Designing a minibinder against a mussel chitin-binding domain

How can a small helical protein grip a site made largely of loops, where aromatic rings and oily side chains lie beside charged arginines? It must cover the nonpolar surfaces without leaving polar groups short of partners. The target here is a chitin-binding type-2 domain-containing protein from Mytilus, possibly just one domain of it.

Target sequence: MLTFLVFMIVGAIVLKADDEPCDNKRCDPDILLKECRNDPTLLLPHPGECQVYYDCSVLYENVPRYFEQHLEECRYPLLFSTKSLKCEQPEDVDCGERREYKDRCDYRREQCGTSHCYCQLRYPSCIGKTDGLNSFPYRPNTPYYIICENQRLKSAGLCGKDSVTGKQMFFIKDGCF

Starting binder: GITLQELAESLEVEANDEDDPNAAAKRREARDFAYSAADLLKEEFGADSEEGKAEFMNMAKFFAKERGLSIKQ

Predicted complex (target, then binder):
């Protein structure tokens, strides 16, 4: 009667243990493919990178550079939450053992794969910088500045013109002058 | 006058520390930076802009200093 049903539960447990598609910063593509055929709505965290996940509903005709089949990436600065299975703000995500990138240029979609592309020239790092206005790296003493928040690049901008003289102001040290 | 692209192509750097094990990688990074800076400044100023070329050299100097490199004549 009910004791005979206990043996069926053991079989279900074994099946559950045999179907782990991801291990140690990499997913086995054959196991992932089987899981995606079984459940095309499945979402799995990437084992190594907090902003990356697998979406079984995603199928590329041409896999983007630095991507894989079923692989997706949150828009910077979002991270993939294993609690909500959605891309969320960094303060709402526990990355666990997954690496949390703070720089936009460490996101796969932001990388360019050839010469003539230096991502941090356009999206500088805020690691080690104070919150608020900072000089634009590689372009000091120009009108350009960046805004950092919690070591993440929030935006970039230009100093305005002096309201009295009409001259273009420059970002020097900690402000526009 | 030369273009921003020609200026980037002519940029050469040396590692300040002759024994730097990453010197070759830093030279490759400097080349990528130079071409990217020229493309960005061409969009901002145009290919033949004297302002663009001056800004290119300013950017290259700060990049080199931060990385322990020197720009060759």
């Amino acid at each position: 009667m009910l004791t005979f049903l206990v043996f069926m539960i053991v079989g279900a447990i074994v099946l559950k243990a045999d179907d782990e598609p991801c291990d140690n910063k990499r997913c086995d593509p054959d196991i992932l493919l089987k899981e995606c055929r079984n459940d095309p709505t499945l979402l799995l965290p990437h084992p190594g990178e907090c902003q990356v996940y697998y979406d079984c509903s995603v199928l590329y005709e041409n896999v983007p550079r630095y991507f894989e089949q079923h692989l997706e990436e949150c828009r910077y600065p979002l991270l993939f939450s294993t609690k909500s299975l959605k891309c969320e703000q960094p303060e709402d995500v526990d990355c666990g053992e997954r690496r949390e990138y703070k720089d936009r240029c460490d996101y796969r979609r932001e990388q360019c794969g050839t010469s003539h592309c230096y991502c941090q020239l356009r999206y500088p790092s805020c690691i080690g910088k104070t919150d608020g206005l900072n000089s634009f790296p590689y372009r000091p003493n120009t009108p350009y500045y960046i805004i950092c928040e919690n070591q993440r690049l929030k935006s970039a901008g230009l100093c305005g013109k002096d309201s009295v003289t009409g001259k273009q102001m420059f970002f020097i040290k900690d402000g526009c002058f | 006058g030369i273009t921003l692209q020609e200026l980037a192509e002519s940029l050469e750097v040396e590692a300040n520390d002759e024994d730097d094990p990453n010197a070759a990688a830093k030279r490759r990074e400097a080349r990528d930076f130079a071409y990217s800076a020229a493309d960005l400044l061409k969009e901002e100023f145009g290919a033949d802009s004297e302002e663009g070329k001056a800004e290119f050299m300013n950017m290259a100097k700060f990049f080199a200093k931060e990385r322990g490199l020197s720009i060759k004549q």

All structures and outcomes here come from computational prediction, with none measured in an assay. The 73-residue binder presents helices 2 and 3 to the site, and every residue below numbered above 100 belongs to the target. Each variant is built on and compared with the baseline, the best design up to that point.

1. What happens when D39T in helix 2 is combined with E55I in helix 3? The modelled interaction gets much weaker. D39 only grazes the target's H116 in the baseline, whereas E55 forms a salt bridge with R139, which isoleucine cannot do. That loss may matter, but the variant has no reliable pose and the substitutions cannot be separated.

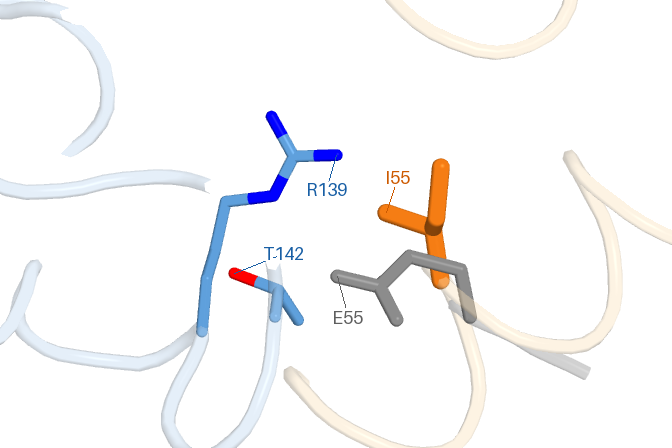
E55I overlaid on the baseline pose near R139 and T142, with the old side chain gray, the new one orange and target residues blue. The close-ups each come from a single predicted structure, whose polar contacts are dashed; a bond that most other predictions lack is treated as absent in the text.

2. How does E55Y fare alongside the loop substitution D48S? The pair is expected to reduce affinity sharply, and the binder's placement becomes uncertain. Since D48 has no consistent target contact, suspicion falls on replacing the flexible acid that pairs with R139 by a bulky, neutral ring.

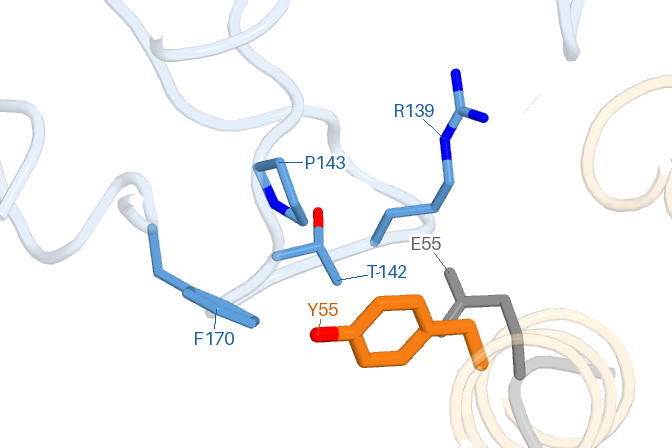
E55Y with target residues R139, T142, P143 and F170.

3. What does E29D do in helix 2? Predicted binding is essentially unchanged, and the baseline stays. Glutamate hydrogen-bonds to the target's Y118 and rests against it, while the shorter aspartate hardly reaches it. The binder's S36 also loses a hydrogen bond to the H116 backbone, so these contacts appear dispensable here.

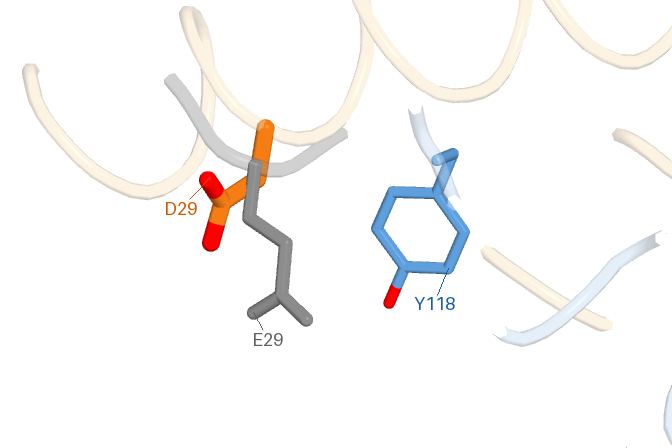
E29D beside the target's Y118.

4. What follows from D32L in helix 2 together with E55S? The pair is predicted to destabilize the complex severely, leaving no dependable pose. D32 lies against the target's S115 in the baseline, and leucine removes its charge. Serine at 55 is short and neutral, a poor stand-in for the partner of R139, though either substitution could contribute.

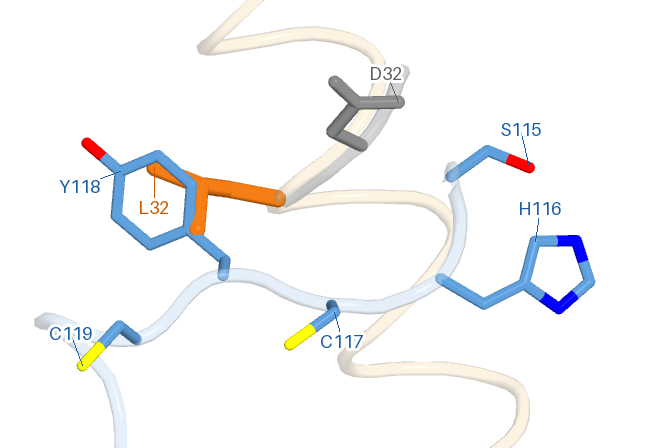
D32L overlaid on the baseline pose, with target residues S115 through C119.

5. How do S36T in helix 2 and R67K in helix 3 affect the design? They are predicted to boost binding, and both enter the baseline. Serine hydrogen-bonds to the backbone of H116, C117 and Y118. Threonine keeps only the Y118 bond but extends its packing from Y118 to L121 and R122, plausibly through its extra methyl group. Position 67 stays marginal, with lysine brushing Y138 as well as Y118. The binder's R31 gains contact with H116, and D32 shifts from S115 to touch C117 and hydrogen-bond to H116. Neither substitution is tested alone.

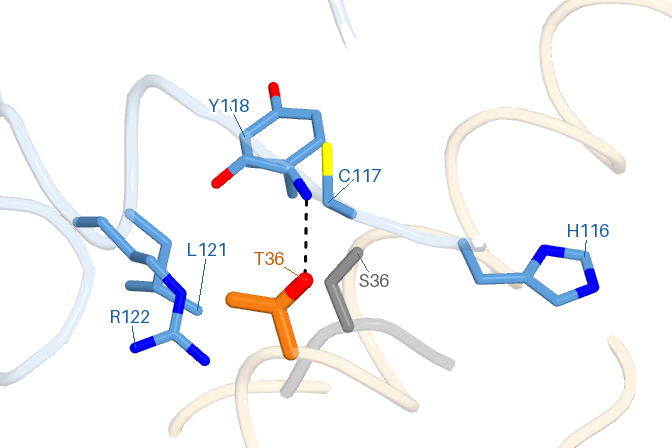
S36T with target residues H116, C117, Y118, L121 and R122.

6. What comes of R31E and D32I, neighbors in helix 2? The modelled interaction holds about level, so neither is kept. Position 31 gives up its packing against H116 and just grazes S115. Isoleucine loses the aspartate's hydrogen bond to H116 but lies against S115, C117 and Y118. The binder's T36 adds a hydrogen bond to the C117 backbone, which may help compensate.

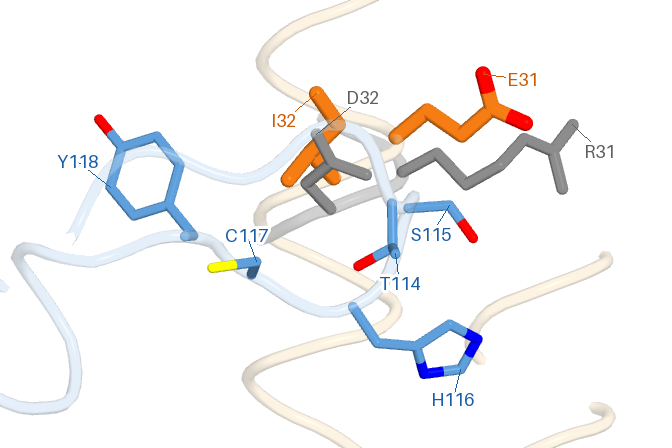
D32I and R31E beside target residues T114 through Y118.

7. And if helix 2 receives D32Y and F33M? Expected affinity is about the same, and the baseline stands. Tyrosine rests on S115 and Y118 without the hydrogen bond to H116, although the binder's D39 now makes one. Methionine preserves the phenylalanine's contacts with Y118 and L121 but loses Y138, suggesting that a flexible hydrophobic chain can do much of the ring's job.

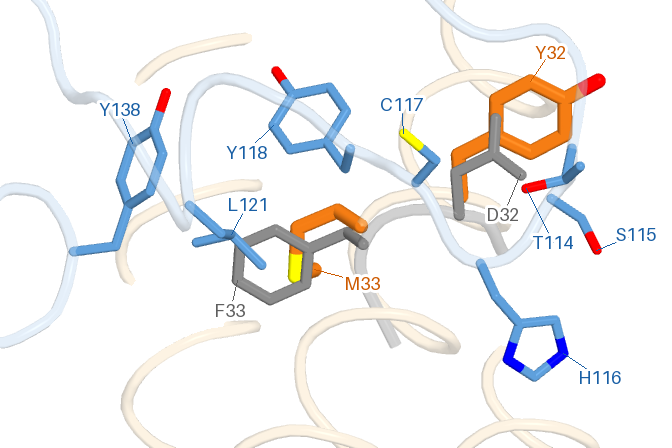
D32Y and F33M with target residues including S115, H116, Y118, L121 and Y138.

8. What is the effect of T36Q alone? It is predicted to diminish binding greatly. Threonine sits against Y118, L121 and R122 while hydrogen-bonding to the Y118 backbone, and with glutamine no convincing pose emerges. Because serine and threonine both fit, the position probably needs a small side chain with a hydroxyl close to the helix.

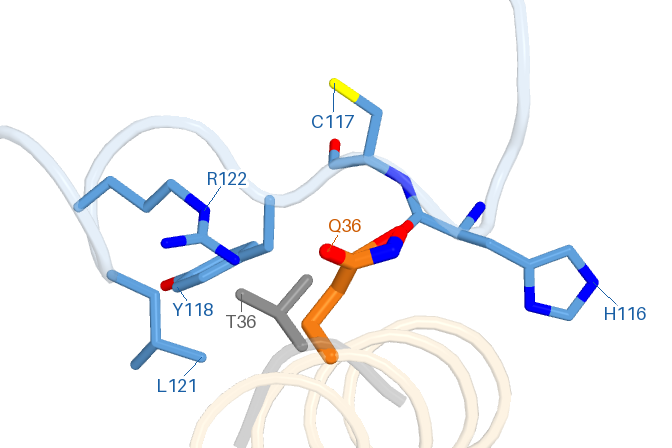
T36Q with target residues H116, C117, Y118, L121 and R122.

9. How does the design respond to F63A in helix 3? The modelled interaction gets far weaker, with no well-defined binding mode. Phenylalanine packs against both Y118 and Y138 of the target. A methyl group cannot span those rings, so the likely cause is lost hydrophobic packing, perhaps with lost support for the binder's own fold.

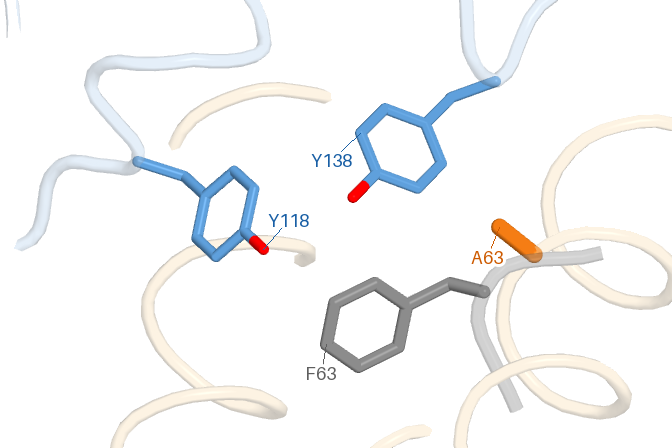
F63A overlaid on the baseline pose, with the target's Y118 and Y138.

10. What about M59W with E66V, both in helix 3? A large reduction in affinity is expected, and the pose is unresolved. In the baseline, M59 lies against L121 and R139, and E66 against Y138. Rigid tryptophan may crowd a space that methionine can bend into, but valine, which suits helices less well than glutamate, could share the blame.

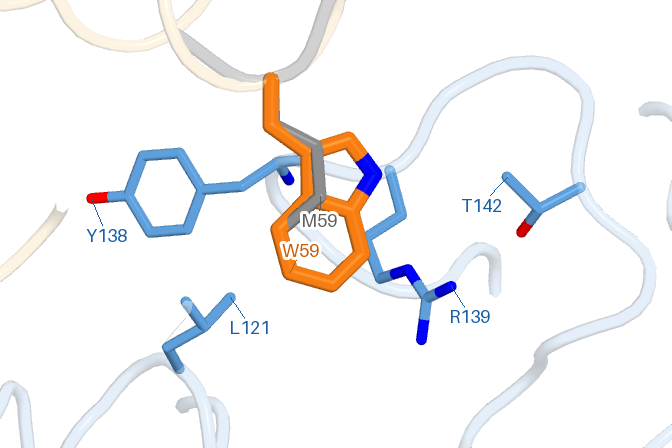
M59W overlaid on the baseline pose, with target residues L121, Y138, R139 and T142.

11. Where does pairing F33E in helix 2 with F62V in helix 3 lead? It is predicted to destabilize the complex greatly, and no trustworthy pose remains. F33 contacts Y118, L121 and Y138, while F62 contacts Y138. Placing a carboxylate in that nonpolar cluster is probably costly, though the valine's share is unknown.

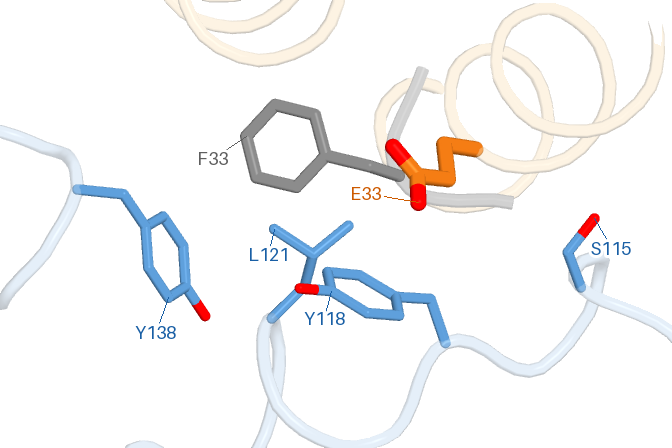
F33E with target residues S115, Y118, L121 and Y138.

12. What results from the two alanine substitutions E29A and E55A? Predicted binding diminishes steeply, and the binder has no settled position. Alanine cannot reproduce the hydrogen bond from E29 to Y118, yet aspartate does without it too. E55 only skims R139 and T142 in this baseline, so the contacts do not readily explain so large a drop.

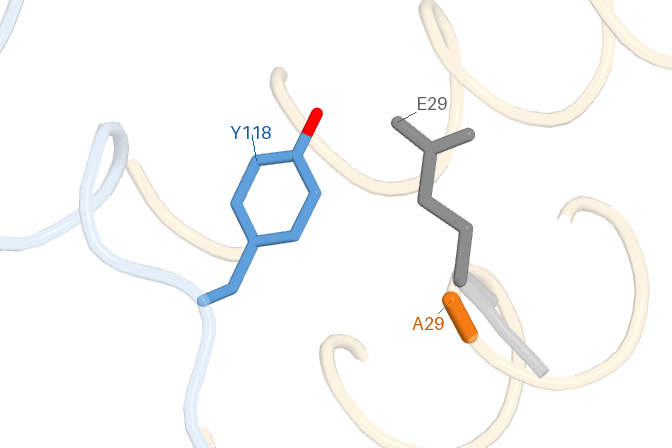
E29A overlaid on the baseline pose beside the target's Y118.

13. What does F62A do by itself? It is expected to enhance affinity greatly, and it joins the baseline. Phenylalanine here packs against Y138, whereas alanine touches both Y138 and P140. The binder's N58 now rests on P140 and hydrogen-bonds to its backbone, while D32 loses contact with C117. Removing the ring seems to let helix 3 settle closer to the target's loop.

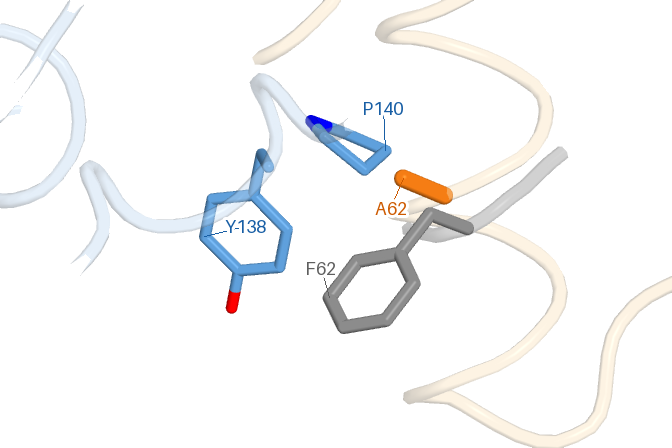
F62A with the target's Y138 and P140.

14. How do D32S and A37M in helix 2 compare with the baseline? The modelled interaction gets weaker, and both are dropped. Position 32 trades packing on Y118 for contact with S115 and a hydrogen bond to its backbone. Methionine at 37, like alanine, scarcely touches L121. Despite new hydrogen bonds to H116 and C117, packing is lost between T36 and R122, E55 and R139, and M59 and L121, which may be the greater cost.

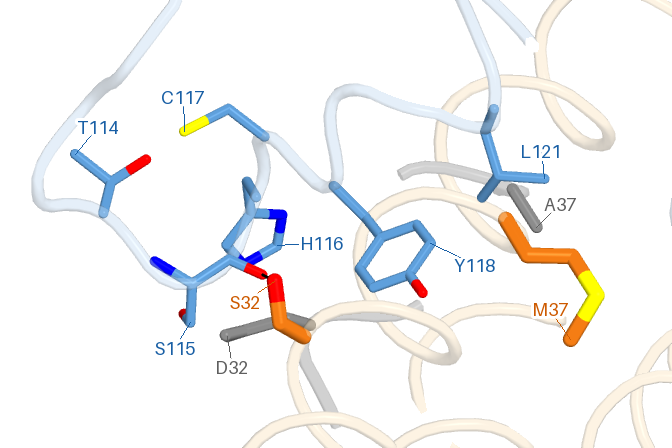
D32S and A37M with target residues T114 through Y118 and L121.

15. What happens with L40M in helix 2 and E66A in helix 3? Together they are predicted to stabilize the complex, and both are carried forward. Methionine lies against L121 and R122 as leucine does, while alanine largely withdraws from the glutamate's contact with Y138. The binder's E43 regains the salt bridge to R122 seen in the starting design. A more adaptable fit at 40 or less bulk at 66 could be responsible.

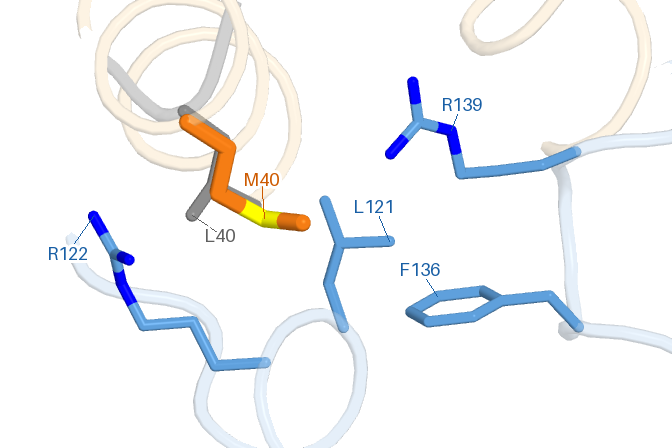
L40M with target residues L121, R122, F136 and R139.

16. What is the result of E43D combined with E55Q? No appreciable change in affinity is expected, so the baseline remains. Both glutamates form salt bridges, to R122 and R139 respectively, and both bridges disappear. Aspartate at 43 has no lasting target contact, and glutamine merely brushes N141 and T142. The binder's D39 takes over pairing with R122, possibly offsetting the loss. Position 55 can evidently do without a charge here, so its length and polarity may matter more.

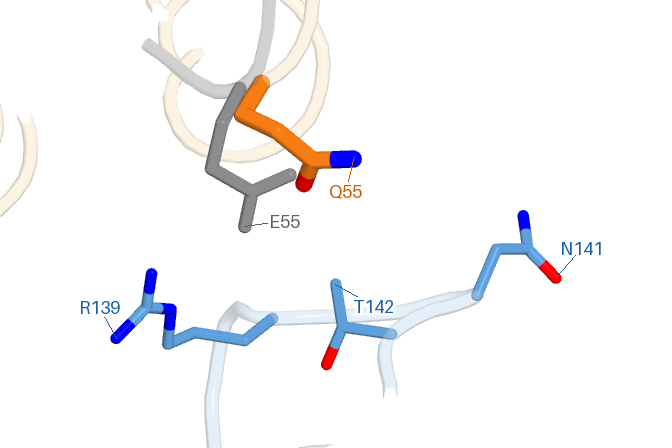
E55Q with target residues R139, N141 and T142.

The best design is variant 15, carrying S36T, L40M, F62A, E66A and R67K. Its interface is modelled with confidence, and it is predicted to bind far more strongly than the starting binder.

Final binder: GITLQELAESLEVEANDEDDPNAAAKRREARDFAYTAADMLKEEFGADSEEGKAEFMNMAKAFAKAKGLSIKQ

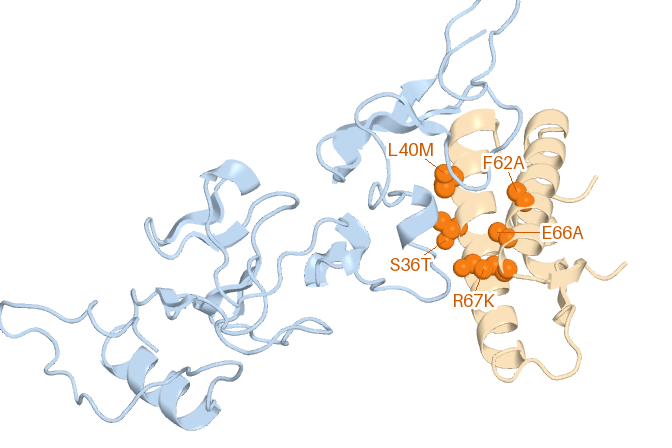
The whole final complex, with the target pale blue, the binder pale orange and side chains that differ from the start shown as orange spheres.

What does this target want from a binder? The predictions favor hydrophobic cover for its Y118, L121 and Y138, supplied by a large ring at binder position 63, phenylalanine or methionine at 33, and methionines at 40 and 59. They favor a small hydroxyl-bearing residue at 36 to meet the Y118 backbone, and alanine at 62, which lets N58 reach P140. Around this core, the best design pairs E43 with R122, and E44 and E55 with R139, with E44 also hydrogen-bonding to Y144. Positions 29, 31 and 32 accept some variation.

The clearest things to avoid are glutamine at 36, alanine at 63 and a return to phenylalanine at 62. On the weaker evidence of paired substitutions, the predictions also disfavor a charge at 33, tryptophan at 59, and replacing the long polar side chain at 55 with a small, hydrophobic or aromatic one.